A phenylalanine on a target strand sits at the heart of this site, where two binder helices and a loop close around it. The target is a transposase IS200-like domain-containing protein from Bacteroidota, and its partner is a 70-residue minibinder.

Target sequence: MSSKYKVGEAAIPHFITFPVVGWIDVFTREYYKEIIVDSLQYCQESKGMILHAWIVMTNHMHLIVSSNSNKIENIVRDFKKFTSKQIIKSVENNPEESRREWMLNIFRYVGGNNKNNTA

Starting binder: MSEEDKEVEEFLEMFDSDDDFEFPLDDESMLRIALRAIVYLDRLSGGSAKIGFNKDNPYVKEVIKKLFKQ

All structures and outcomes here are computed predictions, with no laboratory measurement behind them.

## Candidate 1

Problem: Binder Phe11 rests on target Phe15, binder Glu22 lies against target Ile16 near Glu73, and binder Glu28 has no steady contact. Determine whether predicted binding rises after F11L, E22H and E28L.

Solution: No, it stays flat. Leu11 keeps the contact, Leu28 finds none, and His22 touches target His14 and Ile16. Removing the like-charge pairing with Glu73 brings no net gain in this combination, so the starting design stays.

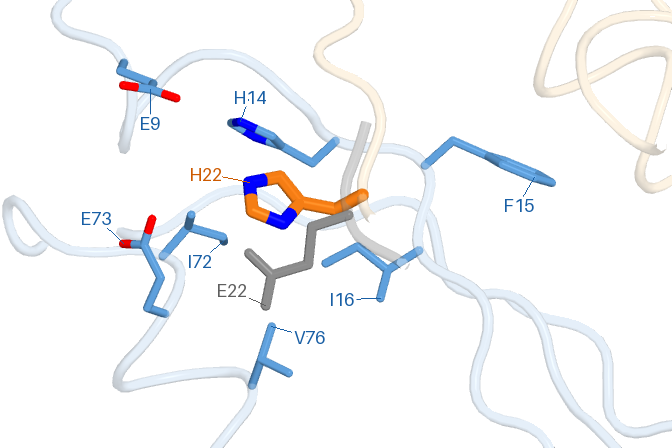
E22H near target His14, Ile16 and Glu73, with the old side chain gray, the new one orange and target residues blue. Dashes in these pictures mark polar contacts in a single prediction; the text follows the consensus of the predictions, so the two can differ.

## Candidate 2

Problem: Lys50, on the binder's second strand, forms salt bridges with target Glu30 and Glu34 and touches Lys33, Val37 and Trp54. Claim: K50R makes a better predicted binder. Agree or disagree?

Solution: Disagree; it is about equal. Arg50 loses target Glu30 and Val37 but keeps the rest, including a backbone hydrogen bond with Val56. The Glu30 bridge seems dispensable.

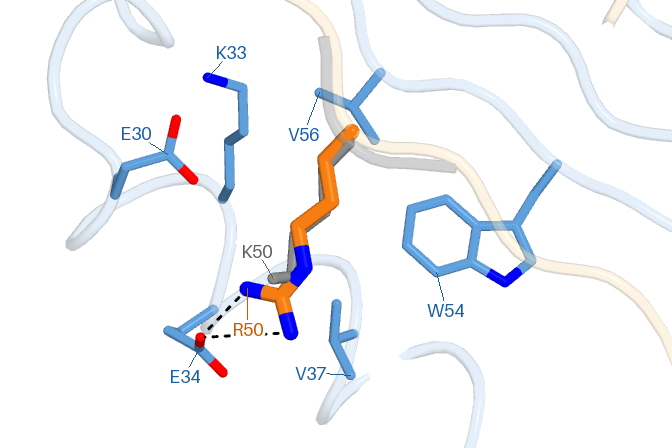
K50R beside target Glu30, Lys33, Glu34 and Trp54.

## Candidate 3

Problem: Binder Asp19 grazes target Pro19, helical Ile38 covers target Phe15, Ala53, Trp54, Ile55 and Ile64, and Gly52 pairs with the target's Trp54 backbone. Do D19G, I38L and G52D give better predicted affinity than the best design so far has?

Solution: No, modelled affinity is about equal. Leu38 covers the same hydrophobic patch, plausibly because it matches isoleucine in size. Asp52 keeps the backbone bond and leans on Trp54, while Gly19 remains peripheral.

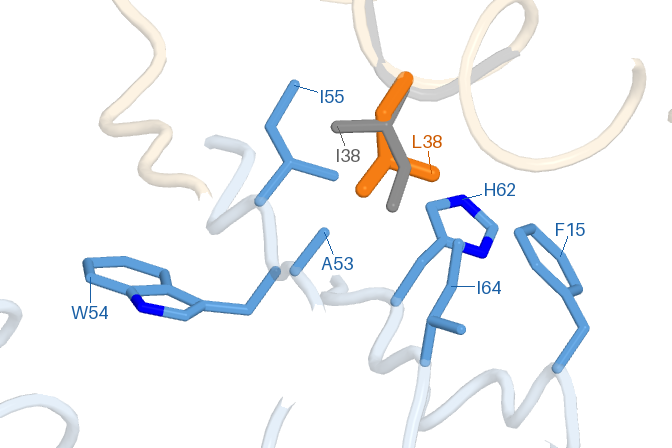
I38L among target Phe15, Ala53, Ile55 and Ile64.

## Candidate 4

Problem: On the binder's first strand, Phe21 and Phe23 make backbone hydrogen bonds with target Thr17 and Phe15, respectively. Binder Ala34, in the second helix, meets target Phe15 and Ile64. For F21Y, F23I and A34L together, indicate the direction of any change in predicted binding.

Solution: Downward: predicted binding deteriorates. Both backbone bonds disappear, although Leu34 keeps alanine's partners. Its extra bulk might pry the strands apart, but this candidate cannot separate the three edits.

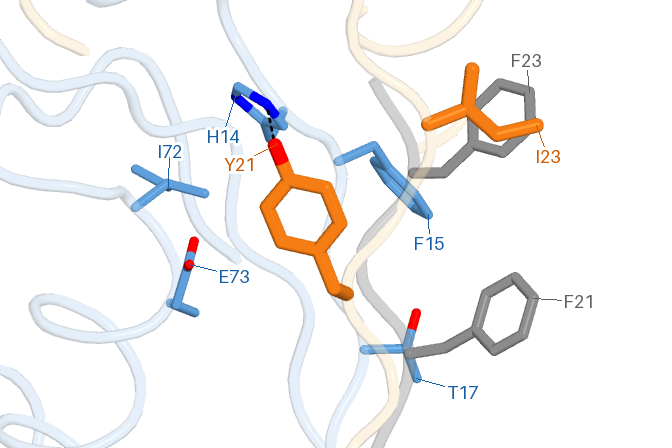
F23I and F21Y near target His14, Phe15 and Thr17.

## Candidate 5

Problem: Ile51, on the binder's second strand, sits against target Ile55. What would you expect I51F to do to binding strength, if anything?

Solution: Probably nothing, according to the prediction. Phe51 still meets Ile55, as binder Leu41 now does, while binder Ile38 loses target Phe15, Ala53 and Ile64. The ring appears to redistribute packing without improving it.

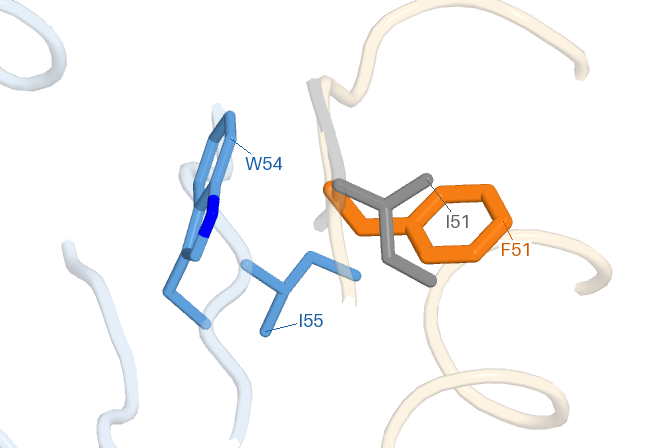
I51F beside target Trp54 and Ile55.

## Candidate 6

Problem: Leu35, in the binder's second helix, touches target Ile64. If L35M went into the binder, would the modelled complex be more or less stable?

Solution: About equally stable. Met35 reaches target Ala53 as well as Ile64, but this flexible hydrophobic chain probably does much the same job as leucine.

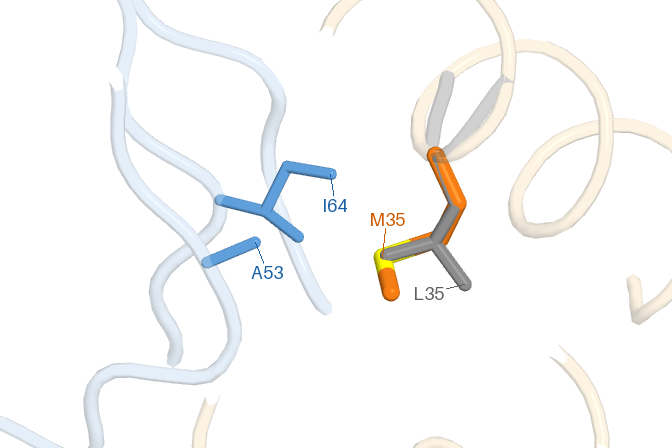
L35M beside target Ala53 and Ile64.

## Candidate 7

Problem: Binder Phe11 touches target Phe15, loop residue Asp20 forms a salt bridge with target Lys80, and Asn57 brushes target His52. Determine whether predicted binding rises after F11E, D20R and N57Q.

Solution: No, it stays level. Glu11 has no steady partner, Arg20 loses the bridge, and Gln57 still brushes His52. The binder shifts, bringing its Met14 against target Phe27 and Ser84 and into a backbone bond with Val21, which may offset the losses.

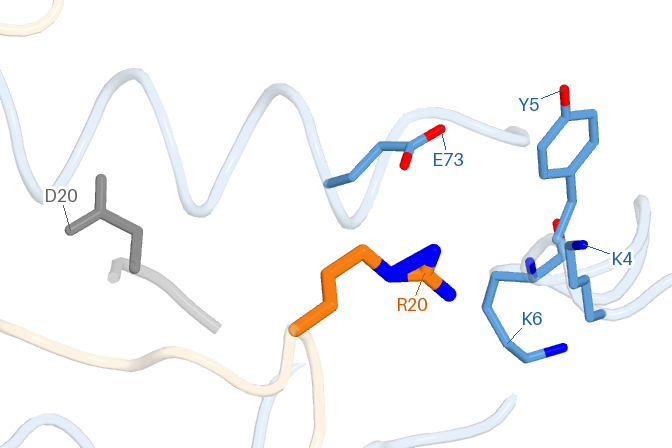
D20R, with the old binder laid onto the new pose, and target Lys4, Tyr5, Lys6 and Glu73.

## Candidate 8

Problem: Binder Phe11 meets target Phe15, Asp27 has no steady contact, and helical Leu41 lies on target Met57 and His62. Claim: F11V, D27Y and L41A together make a better predicted binder. Agree or disagree?

Solution: Disagree; it is predicted to bind far worse. The binder changes position, with Val11 meeting target Lys115 instead, Ala41 retaining only Met57, and Tyr27 finding no partner. Shrinking two hydrophobic side chains may undermine the original fit, though no edit is isolated.

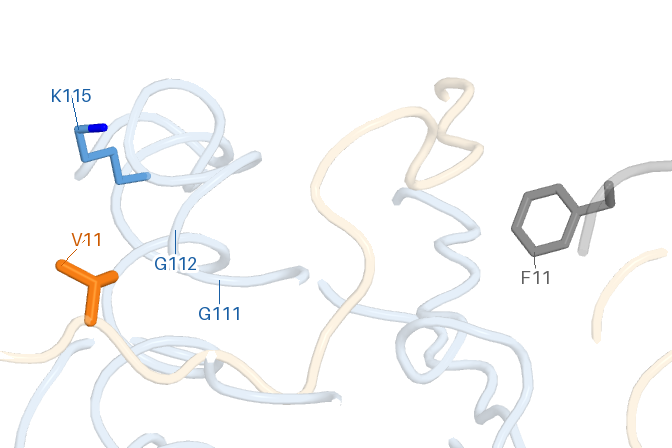
F11V, with the old binder laid onto the new pose, near target Gly111, Gly112 and Lys115.

## Candidate 9

Problem: Binder Asp20 pairs with target Lys80, Phe21 bonds to the target's Thr17 backbone, and Lys50 bridges to target Glu30 and Glu34. Do D20E, F21G and K50L improve predicted affinity?

Solution: No, computed affinity is about equal. Glu20 keeps its bridge and adds target Phe18. Gly21 keeps its bond, and Leu50, without salt bridges, still touches target Lys33 and Trp54 and bonds to Val56. Preserved backbone pairing may explain the tolerance.

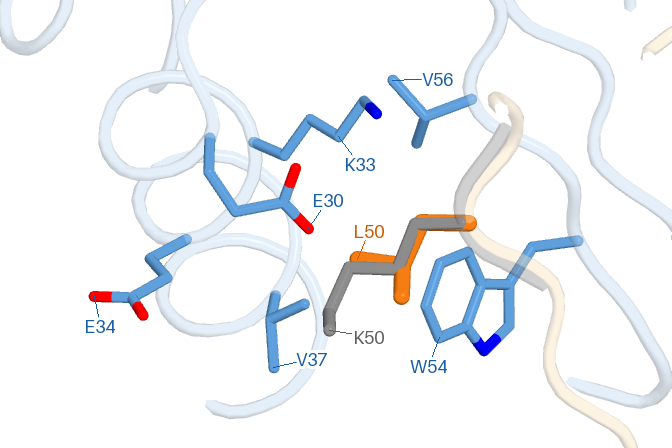
K50L among target Glu30, Lys33, Glu34 and Trp54.

## Candidate 10

Problem: Glu22, on the binder's first strand, rests on target Ile16, close to the similarly charged Glu73. For E22I, indicate the direction of any change in predicted binding.

Solution: Upward: predicted binding improves, and E22I is carried forward. Ile22 nestles among target His14, Ile16, Glu73 and Val76, while binder Asp20 gains target Phe18. Histidine also removed the negative charge, without a gain in candidate 1, so isoleucine's hydrophobic, strand-favoring shape probably matters beyond relieving repulsion.

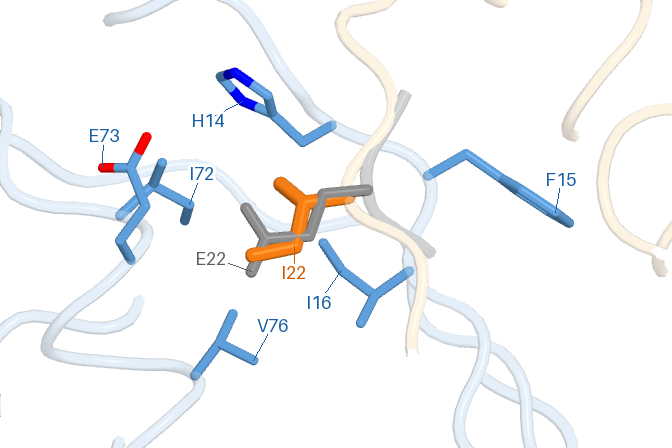
E22I among target His14, Ile16, Glu73 and Val76.

## Candidate 11

Problem: Binder Phe21 and Phe23 pair with the target backbone at Thr17 and Phe15, while Lys50 bridges to target Glu30 and Glu34. What would you expect F21G, F23A and K50L to do to binding strength?

Solution: Probably nothing; the prediction roughly matches the best design so far. The salt bridges go, but all three positions keep their backbone bonds. This suggests that the two rings contribute little to the interface.

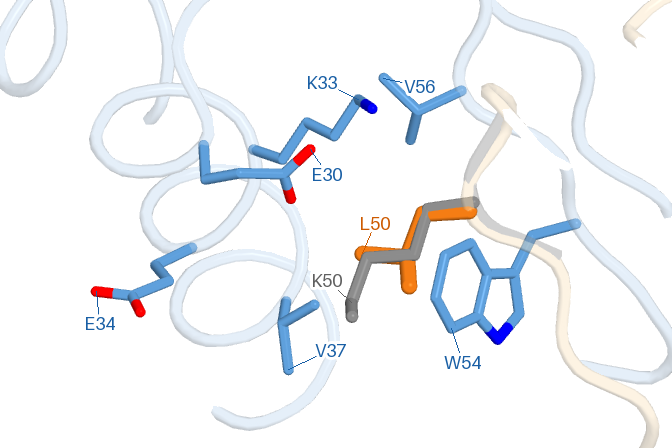
K50L near target Lys33, Trp54 and Val56.

## Candidate 12

Problem: Binder Phe21 engages target Thr17 through its backbone. If F21Y alone went in, would the modelled complex be more or less stable?

Solution: About equally stable. Tyr21 keeps that bond, and its hydroxyl finds no target partner. Tyrosine by itself is therefore an unlikely cause of candidate 4's decline.

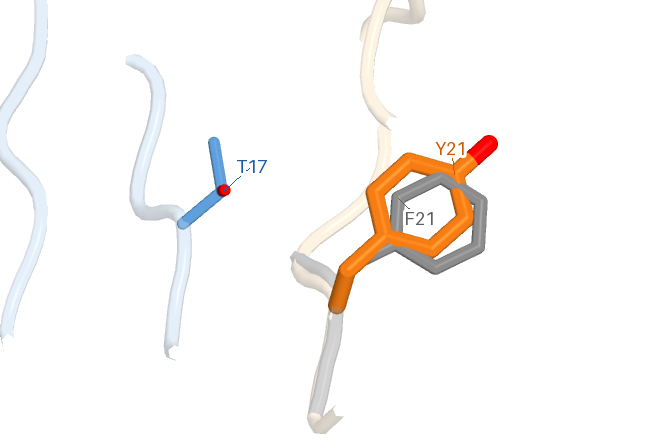
F21Y beside target Thr17.

## Candidate 13

Problem: Phe53, on the binder's second strand, leans on target Ala53. Determine whether predicted binding rises after F53T.

Solution: No, it stays flat. Thr53 only skims target His52 and Ala53, which suggests that the ring's contact is worth little.

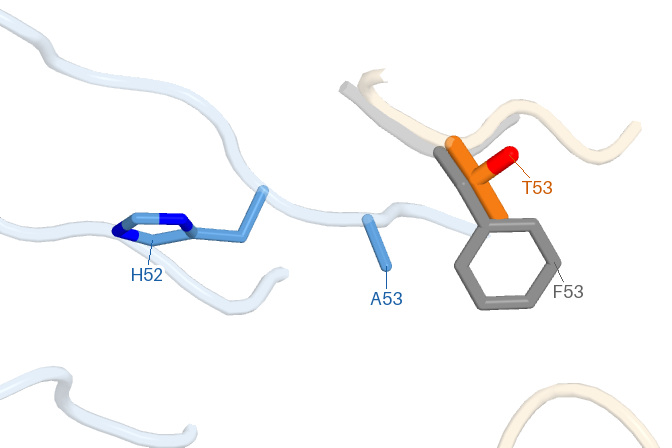
F53T beside target His52 and Ala53.

## Candidate 14

Problem: Ala34, in the binder's second helix, faces target Phe15 and Ile64. Claim: A34I makes a better predicted binder than the best design so far. Agree or disagree?

Solution: Disagree; predicted binding is far worse. Ile34 keeps both partners, but binder Phe11 and Ile38 lose target Phe15, and binder Ile22 loses target Glu73. A larger side chain probably acts as a wedge here, which also fits the decline of the candidate containing A34L.

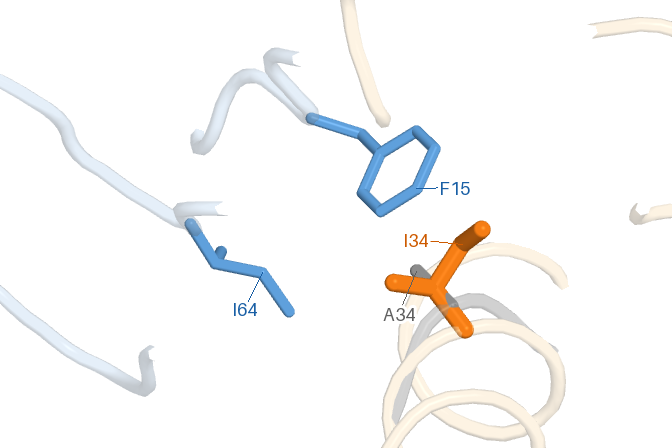
A34I beside target Phe15 and Ile64.

## Candidate 15

Problem: In the best design so far, loop residue Asn57 hydrogen-bonds to target His52. Does N57S give better predicted affinity?

Solution: No, expected affinity is about equal. Ser57 keeps the hydrogen bond and also rests against His52, so one small polar side chain apparently substitutes for another.

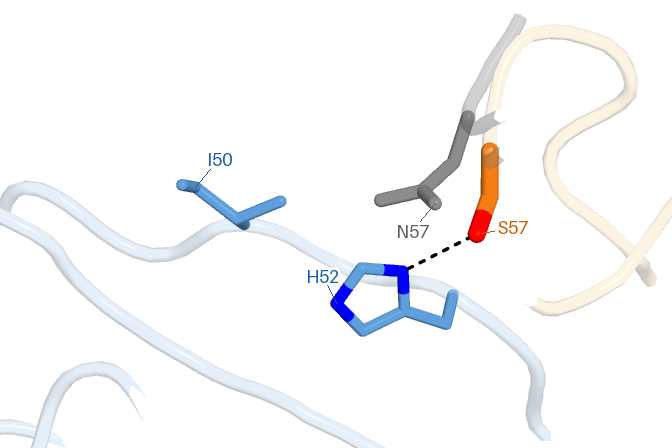
N57S near target Ile50 and His52.

## Candidate 16

Problem: Binder Asp20 touches target Phe18 and bridges to Lys80, binder Lys50 bridges to target Glu30 and Glu34, and binder Ile51 meets target Ile55. For D20E, K50L and I51V together, indicate the direction of any change in predicted binding.

Solution: Upward: predicted binding improves, and all three edits are carried forward. Glu20 keeps Phe18 and the bridge, and Val51 keeps Ile55. Leu50 gives up the salt bridges and lies against target Arg29, Tyr32, Lys33 and Trp54, while binder Ile22 trades target Val76 for Ile72.

Leucine may suit these rings and the nonpolar stems of arginine and lysine. Yet K50L brings no gain in candidates 9 and 11, where it misses Arg29 and Tyr32. The smaller Val51 might help it settle, but no single edit can take the credit.

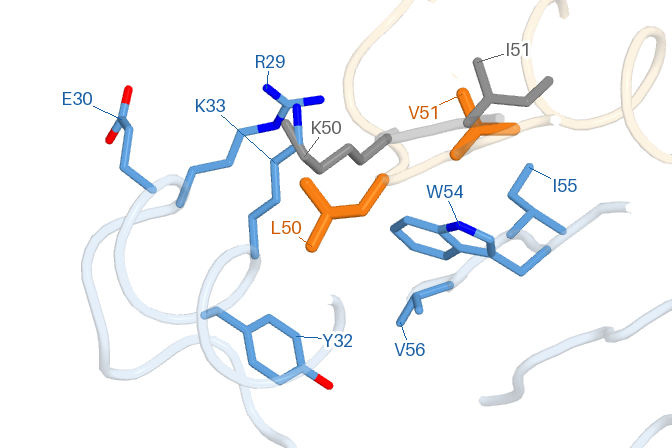
K50L and I51V among target Arg29, Tyr32, Lys33, Trp54 and Ile55.

## Candidate 17

Problem: Asp42, in the binder's second helix, makes only glancing contact with target Ile55. What would you expect D42L to do to binding strength, if anything?

Solution: It is predicted to weaken binding, so the edit is dropped. Leu42 still only grazes Ile55, apparently gaining no useful packing. Elsewhere, binder Glu20 loses target Phe18 and binder Val60 loses target His52, but other contacts return, including binder Ile22 with target Val76. These mixed changes do not clearly explain the decline.

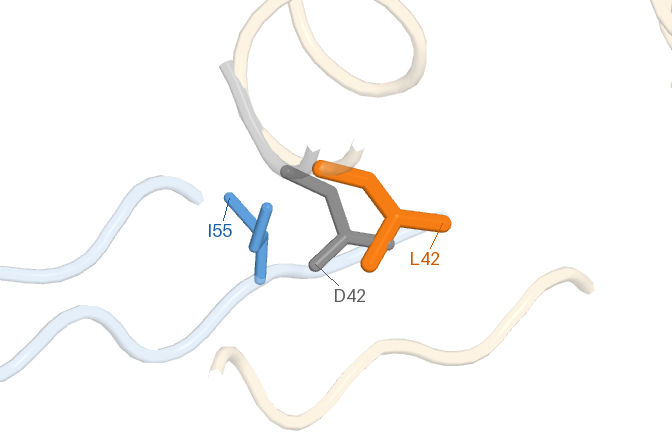
D42L beside target Ile55.

## What the target wants

The best design overall is candidate 16, carrying D20E, E22I, K50L and I51V: MSEEDKEVEEFLEMFDSDDEFIFPLDDESMLRIALRAIVYLDRLSGGSALVGFNKDNPYVKEVIKKLFKQ

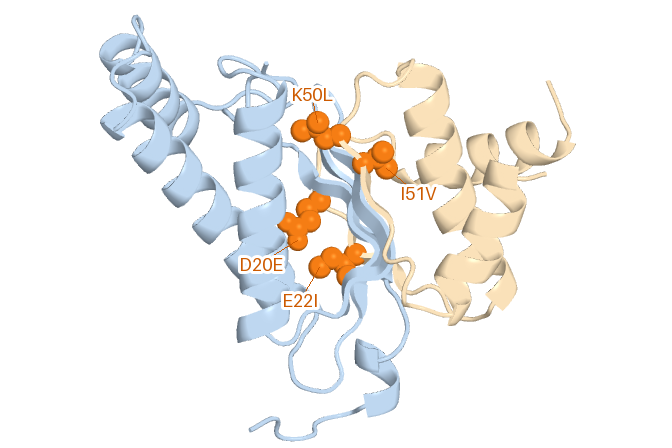
The whole final complex, with the target pale blue, the binder pale orange and side chains that differ from the start as orange spheres.

The predictions favor a binder that pairs backbones with two target strands. Binder positions 21, 23 and 25 bond to target Thr17, Phe15 and Pro13, while positions 50, 52 and 54 bond to target Val56, Trp54 and His52. Side chains at 21, 23 and 52 can vary in designs that preserve this pairing.

Between those strands, the models favor hydrophobic binder residues at 35, 38 and 41 against target Ile64, Ile55 and Met57, with a small alanine at 34 facing target Phe15. They prefer isoleucine at 22, beside target Ile16, and the combination of an acidic Glu20 near target Lys80 with nonpolar Leu50 and Val51 near target Trp54 and Ile55.

The predictions argue against bulk at binder position 34, leucine at 42 and combinations that break the strand pairing. More tentatively, they also discourage shrinking positions 11 and 41 together.